A tyrosine, set among nonpolar side chains, is our landmark on today's target, an AraC/XylS-type helix-turn-helix protein from Streptomyces.

Here is the target: MARPGGQSQFSARLTAKRADDSAVRRVMDAVTGDPAADHDLGSLARSAGLSTRHLGRLFRSRLGMTPGQYVEAVRTEAAQVLLEGSGHSIEEVARLAGFGSSETLRRVFQHRLGIAPTTYRARFRSTVTAPSPS

And here is our starting minibinder, 63 residues long: SFLEYFRLQREGLRLFRRVLRERGYEAAREALERFLEEIRRKYGEEAYEWLRDYFERFFRNLQ

A model of the two together, with the target as the first chain:
Amino acid sequence: MARPGGQSQFSARLTAKRADDSAVRRVMDAVTGDPAADHDLGSLARSAGLSTRHLGRLFRSRLGMTPGQYVEAVRTEAAQVLLEGSGHSIEEVARLAGFGSSETLRRVFQHRLGIAPTTYRARFRSTVTAPSPS
Amino acid sequence: SFLEYFRLQREGLRLFRRVLRERGYEAAREALERFLEEIRRKYGEEAYEWLRDYFERFFRNLQ
């Protein structure tokens, strides 16, 4: 029985891949399920049953980004929808999207989109103005 | 793959935001439904269910 060690190694690798995929999915679902929750790296790793180092490696290999970058992307999408489709204040947008403060929202928007949230809203707000009732 | 799921998620939200800006919320939700049906046809039921569940949670959290 020297080695169909390939089959045993394959089976162990498949099991490890399934566990890793489950962990990545759990983190993604936790973040998208409640973007405003506290999603620091330690909390995400604990919920996945992984070390922070392992979670970071998985996110880079599976998504091409860090867990923190994923959280930021999800929150940015939420803020964009709110800015375009609601009258919420910038402070409320920051709270609802999970940034915690308007200052954090502003900093992230500048970094990711190159404009302030107020400028973003002015350019992209849904008005449904054409056609106006006339 | 998770990367493809993430890309489809963003593509759906980009579509939603574009239609929202141009035609309003109801039209944007209709466009997203058509997008989801396209995903079902191209990538199958599992992908459709994952994205549908994501969009349901996403909009529920934003009210």
């Amino acid at each position: 029985m020297a080695r169909p060690g390939g089959q045993s190694q394959f089976s162990a690798r498949l099991t490890a891949k399934r566990a890793d995929d489950s962990a990545v999915r759990r983190v993604m679902d936790a973040v998208t399920g409640d973007p405003a929750a506290d999603h620091d790296l330690g909390s995400l790793a604990r919920s996945a049953g992984l070390s922070t180092r392992h979670l970071g490696r998985l996110f880079r290999s599976r998504l091409g980004m860090t867990p923190g970058q994923y959280v930021e992307a999800v929150r940015t999408e939420a803020a964009q929808v709110l800015l375009e489709g609601s009258g919420h204040s910038i402070e409320e947008v920051a709270r609802l999207a999970g940034f915690g403060s308007s200052e954090t929202l502003r900093r992230v928007f500048q970094h990711r989109l190159g404009i302030a949230p107020t400028t973003y809203r002015a350019r992209f707000r849904s008005t449904v103005t054409a056609p106006s009732p006339s | 793959s998770f990367l493809e799921y993430f890309r489809l998620q963003r593509e759906g939200l980009r579509l939603f935001r574009r239609v929202l800006r141009e035609r309003g919320y109801e039209a944007a939700r209709e466009a997203l439904e058509r997008f989801l049906e396209e995903i079902r046809r191209k990538y199958g039921e599992e992908a459709y269910e994952w994205l549908r569940d994501y969009f349901e949670r996403f909009f529920r959290n934003l009210q």

Every structure and binding outcome we discuss comes from computer prediction, with nothing measured. The tyrosine is target Y70, and the binder lays helices 1 and 3 across the site that contains it. Each candidate is made from, and compared with, the best so far, which we call the working design.

## Candidate 1

The binder bearing L13G, R23Q and W50M is predicted to stick far worse than the working design. Beforehand, L13 rests against target E77, R23 grazes target V128, and W50 lies on target R25. Afterwards the binder cannot be placed reliably, so we cannot say which change does the damage.

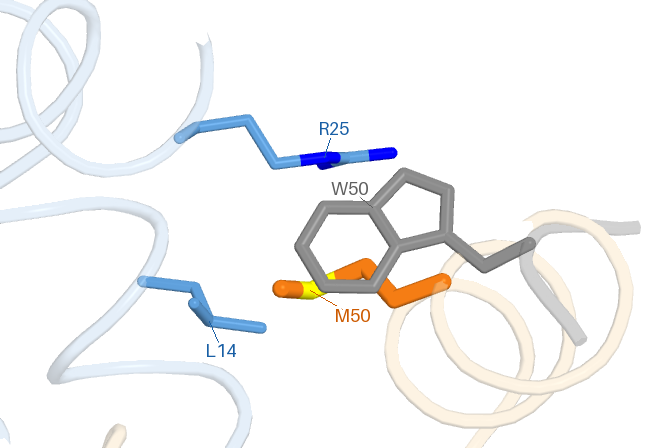
W50M beside target L14 and R25, with the old side chain gray, the new one orange and target residues blue. Dashes in these pictures mark polar contacts in a single prediction; only those that persist from model to model count as bonds in the text.

## Candidate 2

Bottom line on D53R: much poorer predicted binding. Neither side chain at this helix 3 position holds a steady contact with the target. Nearby, binder R57 loses its hydrogen bond to target T32. Perhaps a second arginine one turn away disturbs it, but the contacts hardly explain so large a drop.

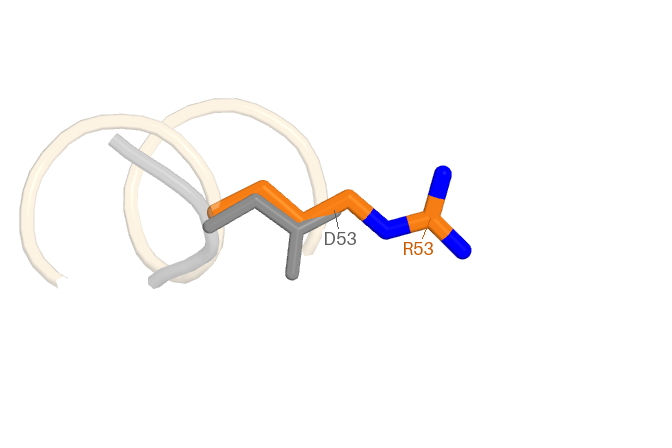
D53R, with no target residue near enough to draw.

## Candidate 3

Carrying W50M, R57M and F58L, the binder is severely impaired in modelled binding. All three alter helix 3 contacts: W50 with target R25, R57 with target D29 and T32, and F58 with target E77, A78 and V81. No dependable arrangement emerges, and we keep the starting design.

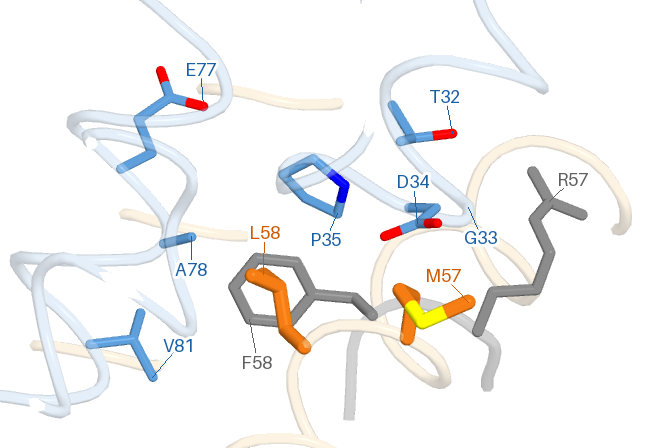
R57M and F58L near target T32, P35, E77, A78 and V81.

## Candidate 4

With R10L, the binder is expected to stick about as well as the working design. The helix 1 arginine only brushes target E77, whereas leucine settles against it. Meanwhile binder L20 stops packing against target S126. The small shifts seem to cancel, and the change is not kept.

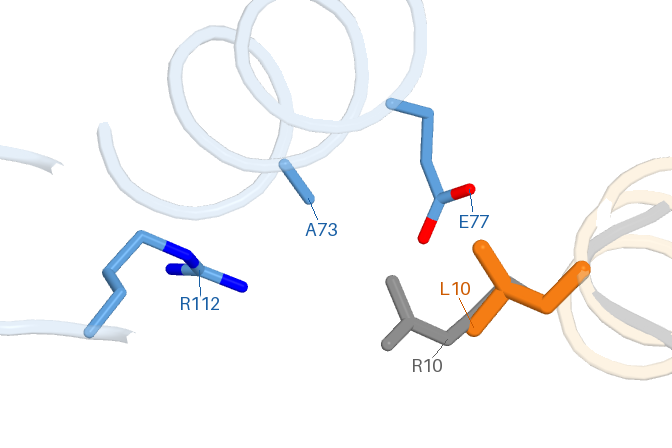
R10L with target A73, E77 and R112.

## Candidate 5

The computed verdict on L3I, L13F and F16W: much poorer binding. The original helix 1 side chains meet target L63, E77 and V81, respectively. Branching near the backbone and larger rings could spoil that fit, but the new placement is too uncertain to tell.

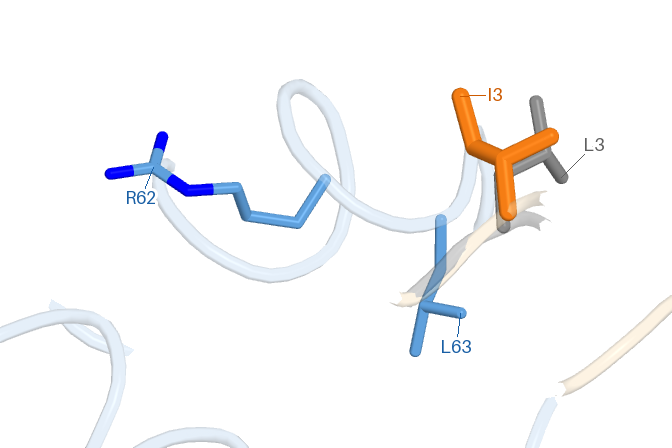
L3I by target R62 and L63, with the variant laid onto the earlier design's pose.

## Candidate 6

With L20Q, R23M and N61T, predicted binding is badly impaired. Glutamine at binder position 20 keeps the backbone hydrogen bond to target S126 but gives up leucine's packing on target E84, G85 and S126. Threonine at 61 still meets target P35, without the hydrogen bond to target G33. Position 23 remains peripheral, so those losses are the likelier causes.

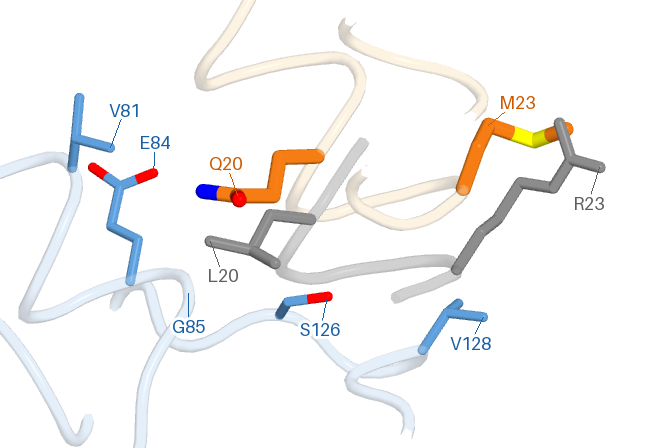
L20Q and R23M near target E84, G85, S126 and V128.

## Candidate 7

The binder bearing F6V is modelled to stick worse than the working design. The helix 1 phenylalanine spreads over target L63, M65, Y70 and A73, while valine reaches only L63. This is a single change, so the inference is fairly direct: the patch around our tyrosine suits a large nonpolar side chain.

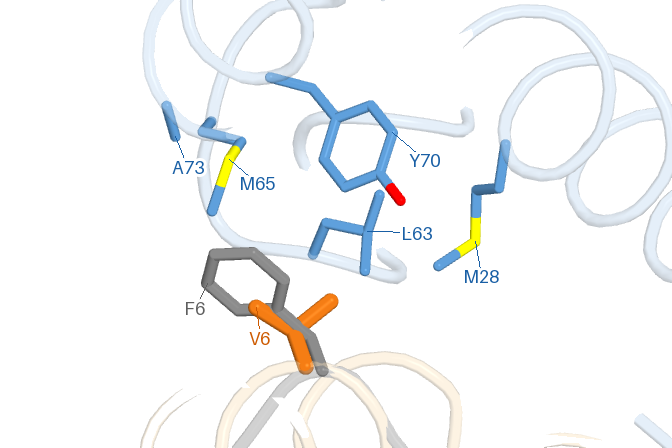
F6V among target M28, L63, M65, Y70 and A73.

## Candidate 8

Bottom line on L3R, R23F and R60K: improved predicted binding. Near the start of helix 1, R3 preserves leucine's backbone hydrogen bond with target R62 and its contact with target L63. It also donates hydrogen bonds to the backbone of target R60 and S61, which a leucine side chain cannot do.

Binder F23 only skims target V128, and binder K60 has no lasting contact. That makes R3 the plausible contributor, though it is not tested alone. All three changes enter the working design.

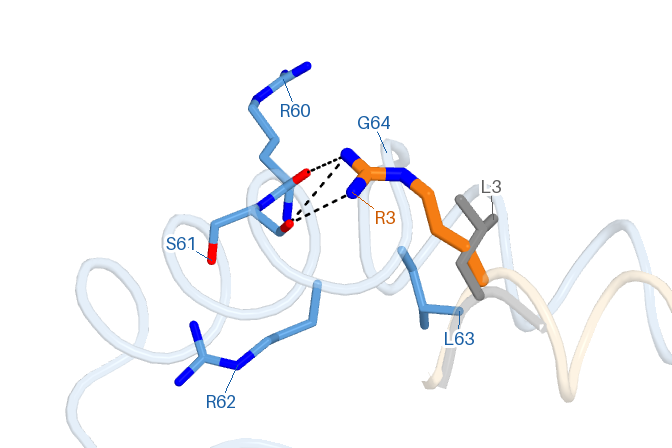
L3R alongside target residues R60 through G64.

## Candidate 9

Carrying W50M alone, the binder is improved in computed binding. Tryptophan lies on target R25 and, in this design, hydrogen-bonds to target D29. Methionine keeps just the R25 contact, so its flexible chain may simply fit more comfortably. We carry it forward. Notice that this change also appears in two earlier losing combinations, which tell us little about it individually.

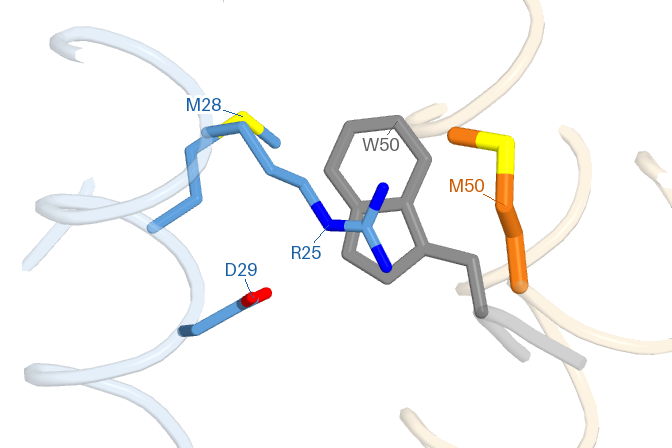
W50M with target R25, M28 and D29.

## Candidate 10

With Y5V, the binder is predicted to hold on far worse than the working design. Tyrosine reaches from helix 1 to target M28, and valine loses that contact. Valine is also a poor helix former, which may add to the cost.

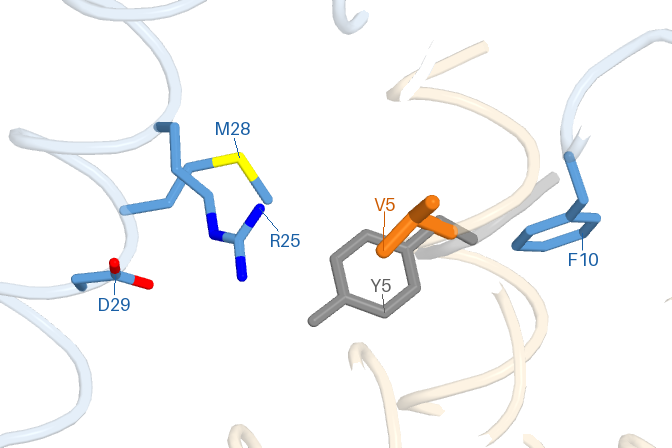
Y5V near target R25, M28 and D29.

## Candidate 11

The prediction for R10Q, L13G and F59Q: much poorer binding. Binder positions 10 and 59 lose faint contacts with target E77 and V81, respectively, and G13 scarcely reaches the E77 that leucine leaned on. These modest losses leave the result largely unexplained, although glycine and a polar replacement for phenylalanine might together weaken the binder's fold.

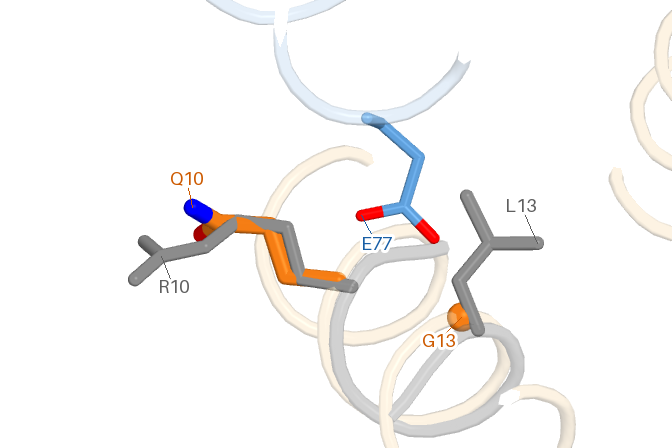
L13G and R10Q beside target E77.

## Candidate 12

Carrying R3L, V19T and M50Y, the binder is strongly impaired in modelled binding. Back at leucine, position 3 loses its hydrogen bond to the backbone of target R60 and its packing on target L63. Y50 still meets target R25, and position 19 stays off the interface. This fits a preference for R3 and M50 without separating their effects.

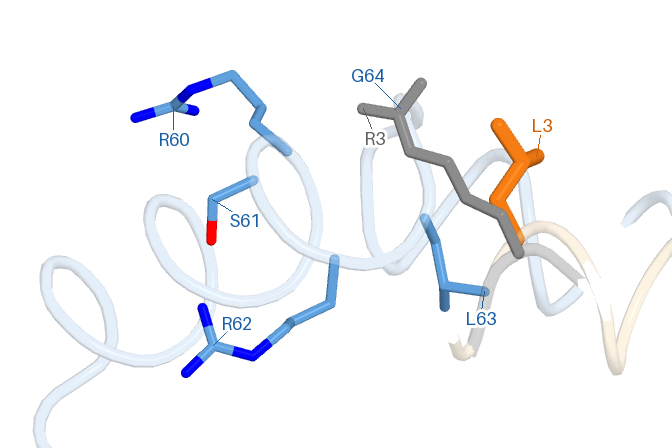
R3L alongside target residues R60 through G64.

## Candidate 13

The binder bearing L13G, F55L and R57M is expected to stick worse than the working design. Position 57 trades a salt bridge with target D29 for nonpolar contact with target V74 and A78, and G13 nearly lets go of target E77. Position 55 makes no stable target contact either way, so any cost there may lie within the binder.

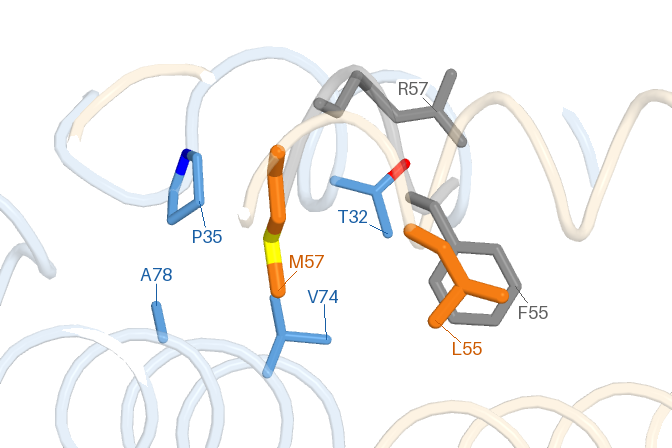
R57M and F55L near target T32, P35, V74 and A78, with the old binder laid onto the new pose.

## Candidate 14

Bottom line on L13G, R57M and N61L: improved predicted binding. Again G13 hardly meets target E77. Position 57 gives up its salt bridge, escapes the like charge of target R25, and as methionine lies on target P35, V74 and A78. Position 61 exchanges a hydrogen bond to target G33 for packing against target A78, V81 and L82. Elsewhere, binder Q9 gains a hydrogen bond to target Y70.

Compare the previous candidate, which shares L13G and R57M. The difference lies in adding L61, keeping F55, or both. Plausibly M57 and L61, one turn apart, cover the nonpolar patch together. All three changes join the working design.

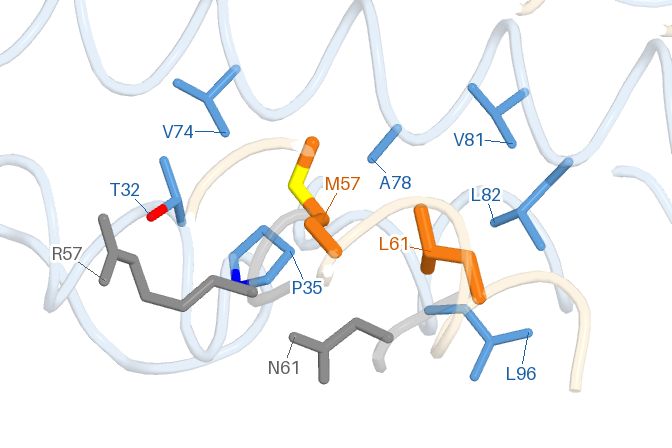
R57M and N61L near target P35, V74, A78, V81 and L82, with the old binder laid onto the new pose.

## Candidate 15

With F16T, E22I and Y54N, computed binding is heavily impaired. T16 loses phenylalanine's contact with target V81. N54 retains target T32 but loses tyrosine's packing on target V74 and E77, along with the hydrogen bond to E77. Position 22 stays marginal, so the missing rings are the likely explanation.

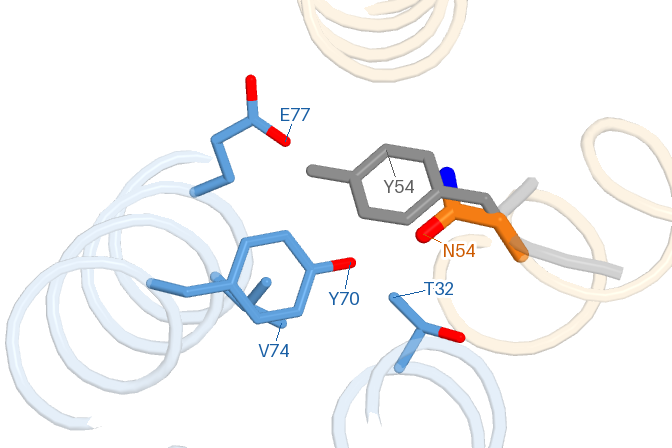
Y54N among target T32, Y70, V74 and E77.

## Candidate 16

The binder bearing F2L, L20A and L62Y is predicted to stick far worse than the working design. L2 no longer reaches target R25 and M28, and A20 loses target E84, while Y62 keeps leucine's partners, target V81 and G85. The two smaller side chains probably leave surface uncovered, though we cannot divide the blame.

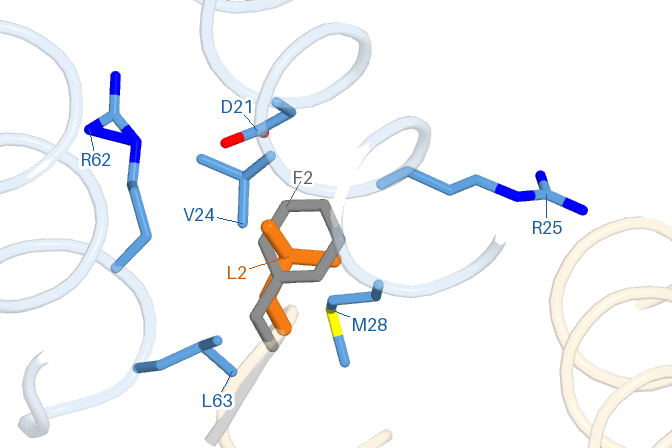
F2L among target D21, V24, R25, M28, R62 and L63.

## The resulting design

The best design overall is candidate 14, with far better predicted binding than the start and a confidently modelled interface. It carries L3R, L13G, R23F, W50M, R57M, R60K and N61L.

Its sequence is: SFREYFRLQREGGRLFRRVLREFGYEAAREALERFLEEIRRKYGEEAYEMLRDYFEMFFKLLQ

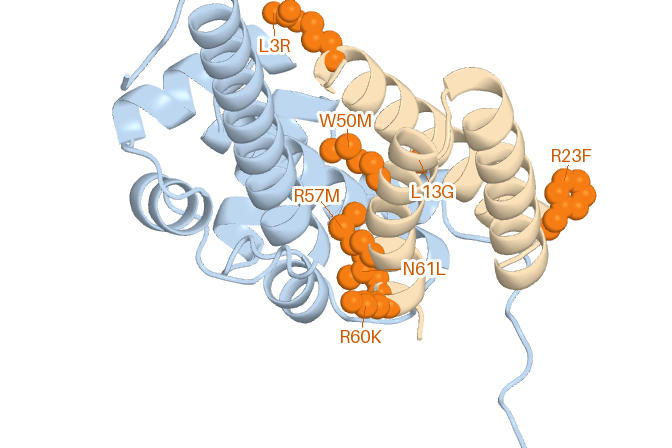
The whole final complex, with the target pale blue, the binder pale orange and side chains that differ from the start as orange spheres.

So what does this target want? On helix 1, the predictions favor aromatic rings at F2, against target V24, M28 and L63, and at F6, against target M65, Y70 and A73. Farther along, binder F16 and L20 cover target V81 and E84. Arginines supply polar anchors: R3 bonds to the target backbone, and R17, never varied here, forms salt bridges with target E77 and E84.

On helix 3, they favor a mostly nonpolar face: flexible M50 against target R25 and M28, Y54 with its hydrogen bond to target E77, and M57, F58, L61 and L62 across the patch around target A78 and V81. Binder G13, F23 and K60 may merely be passengers.

The predictions argue against shrinking binder Y5 or F6 to valine, and against arginine at 53. Less certainly, since those changes come in groups, they discourage smaller or more polar side chains at binder positions 2, 16, 20 and 54, and replacing the phenylalanines at 55, 58 and 59.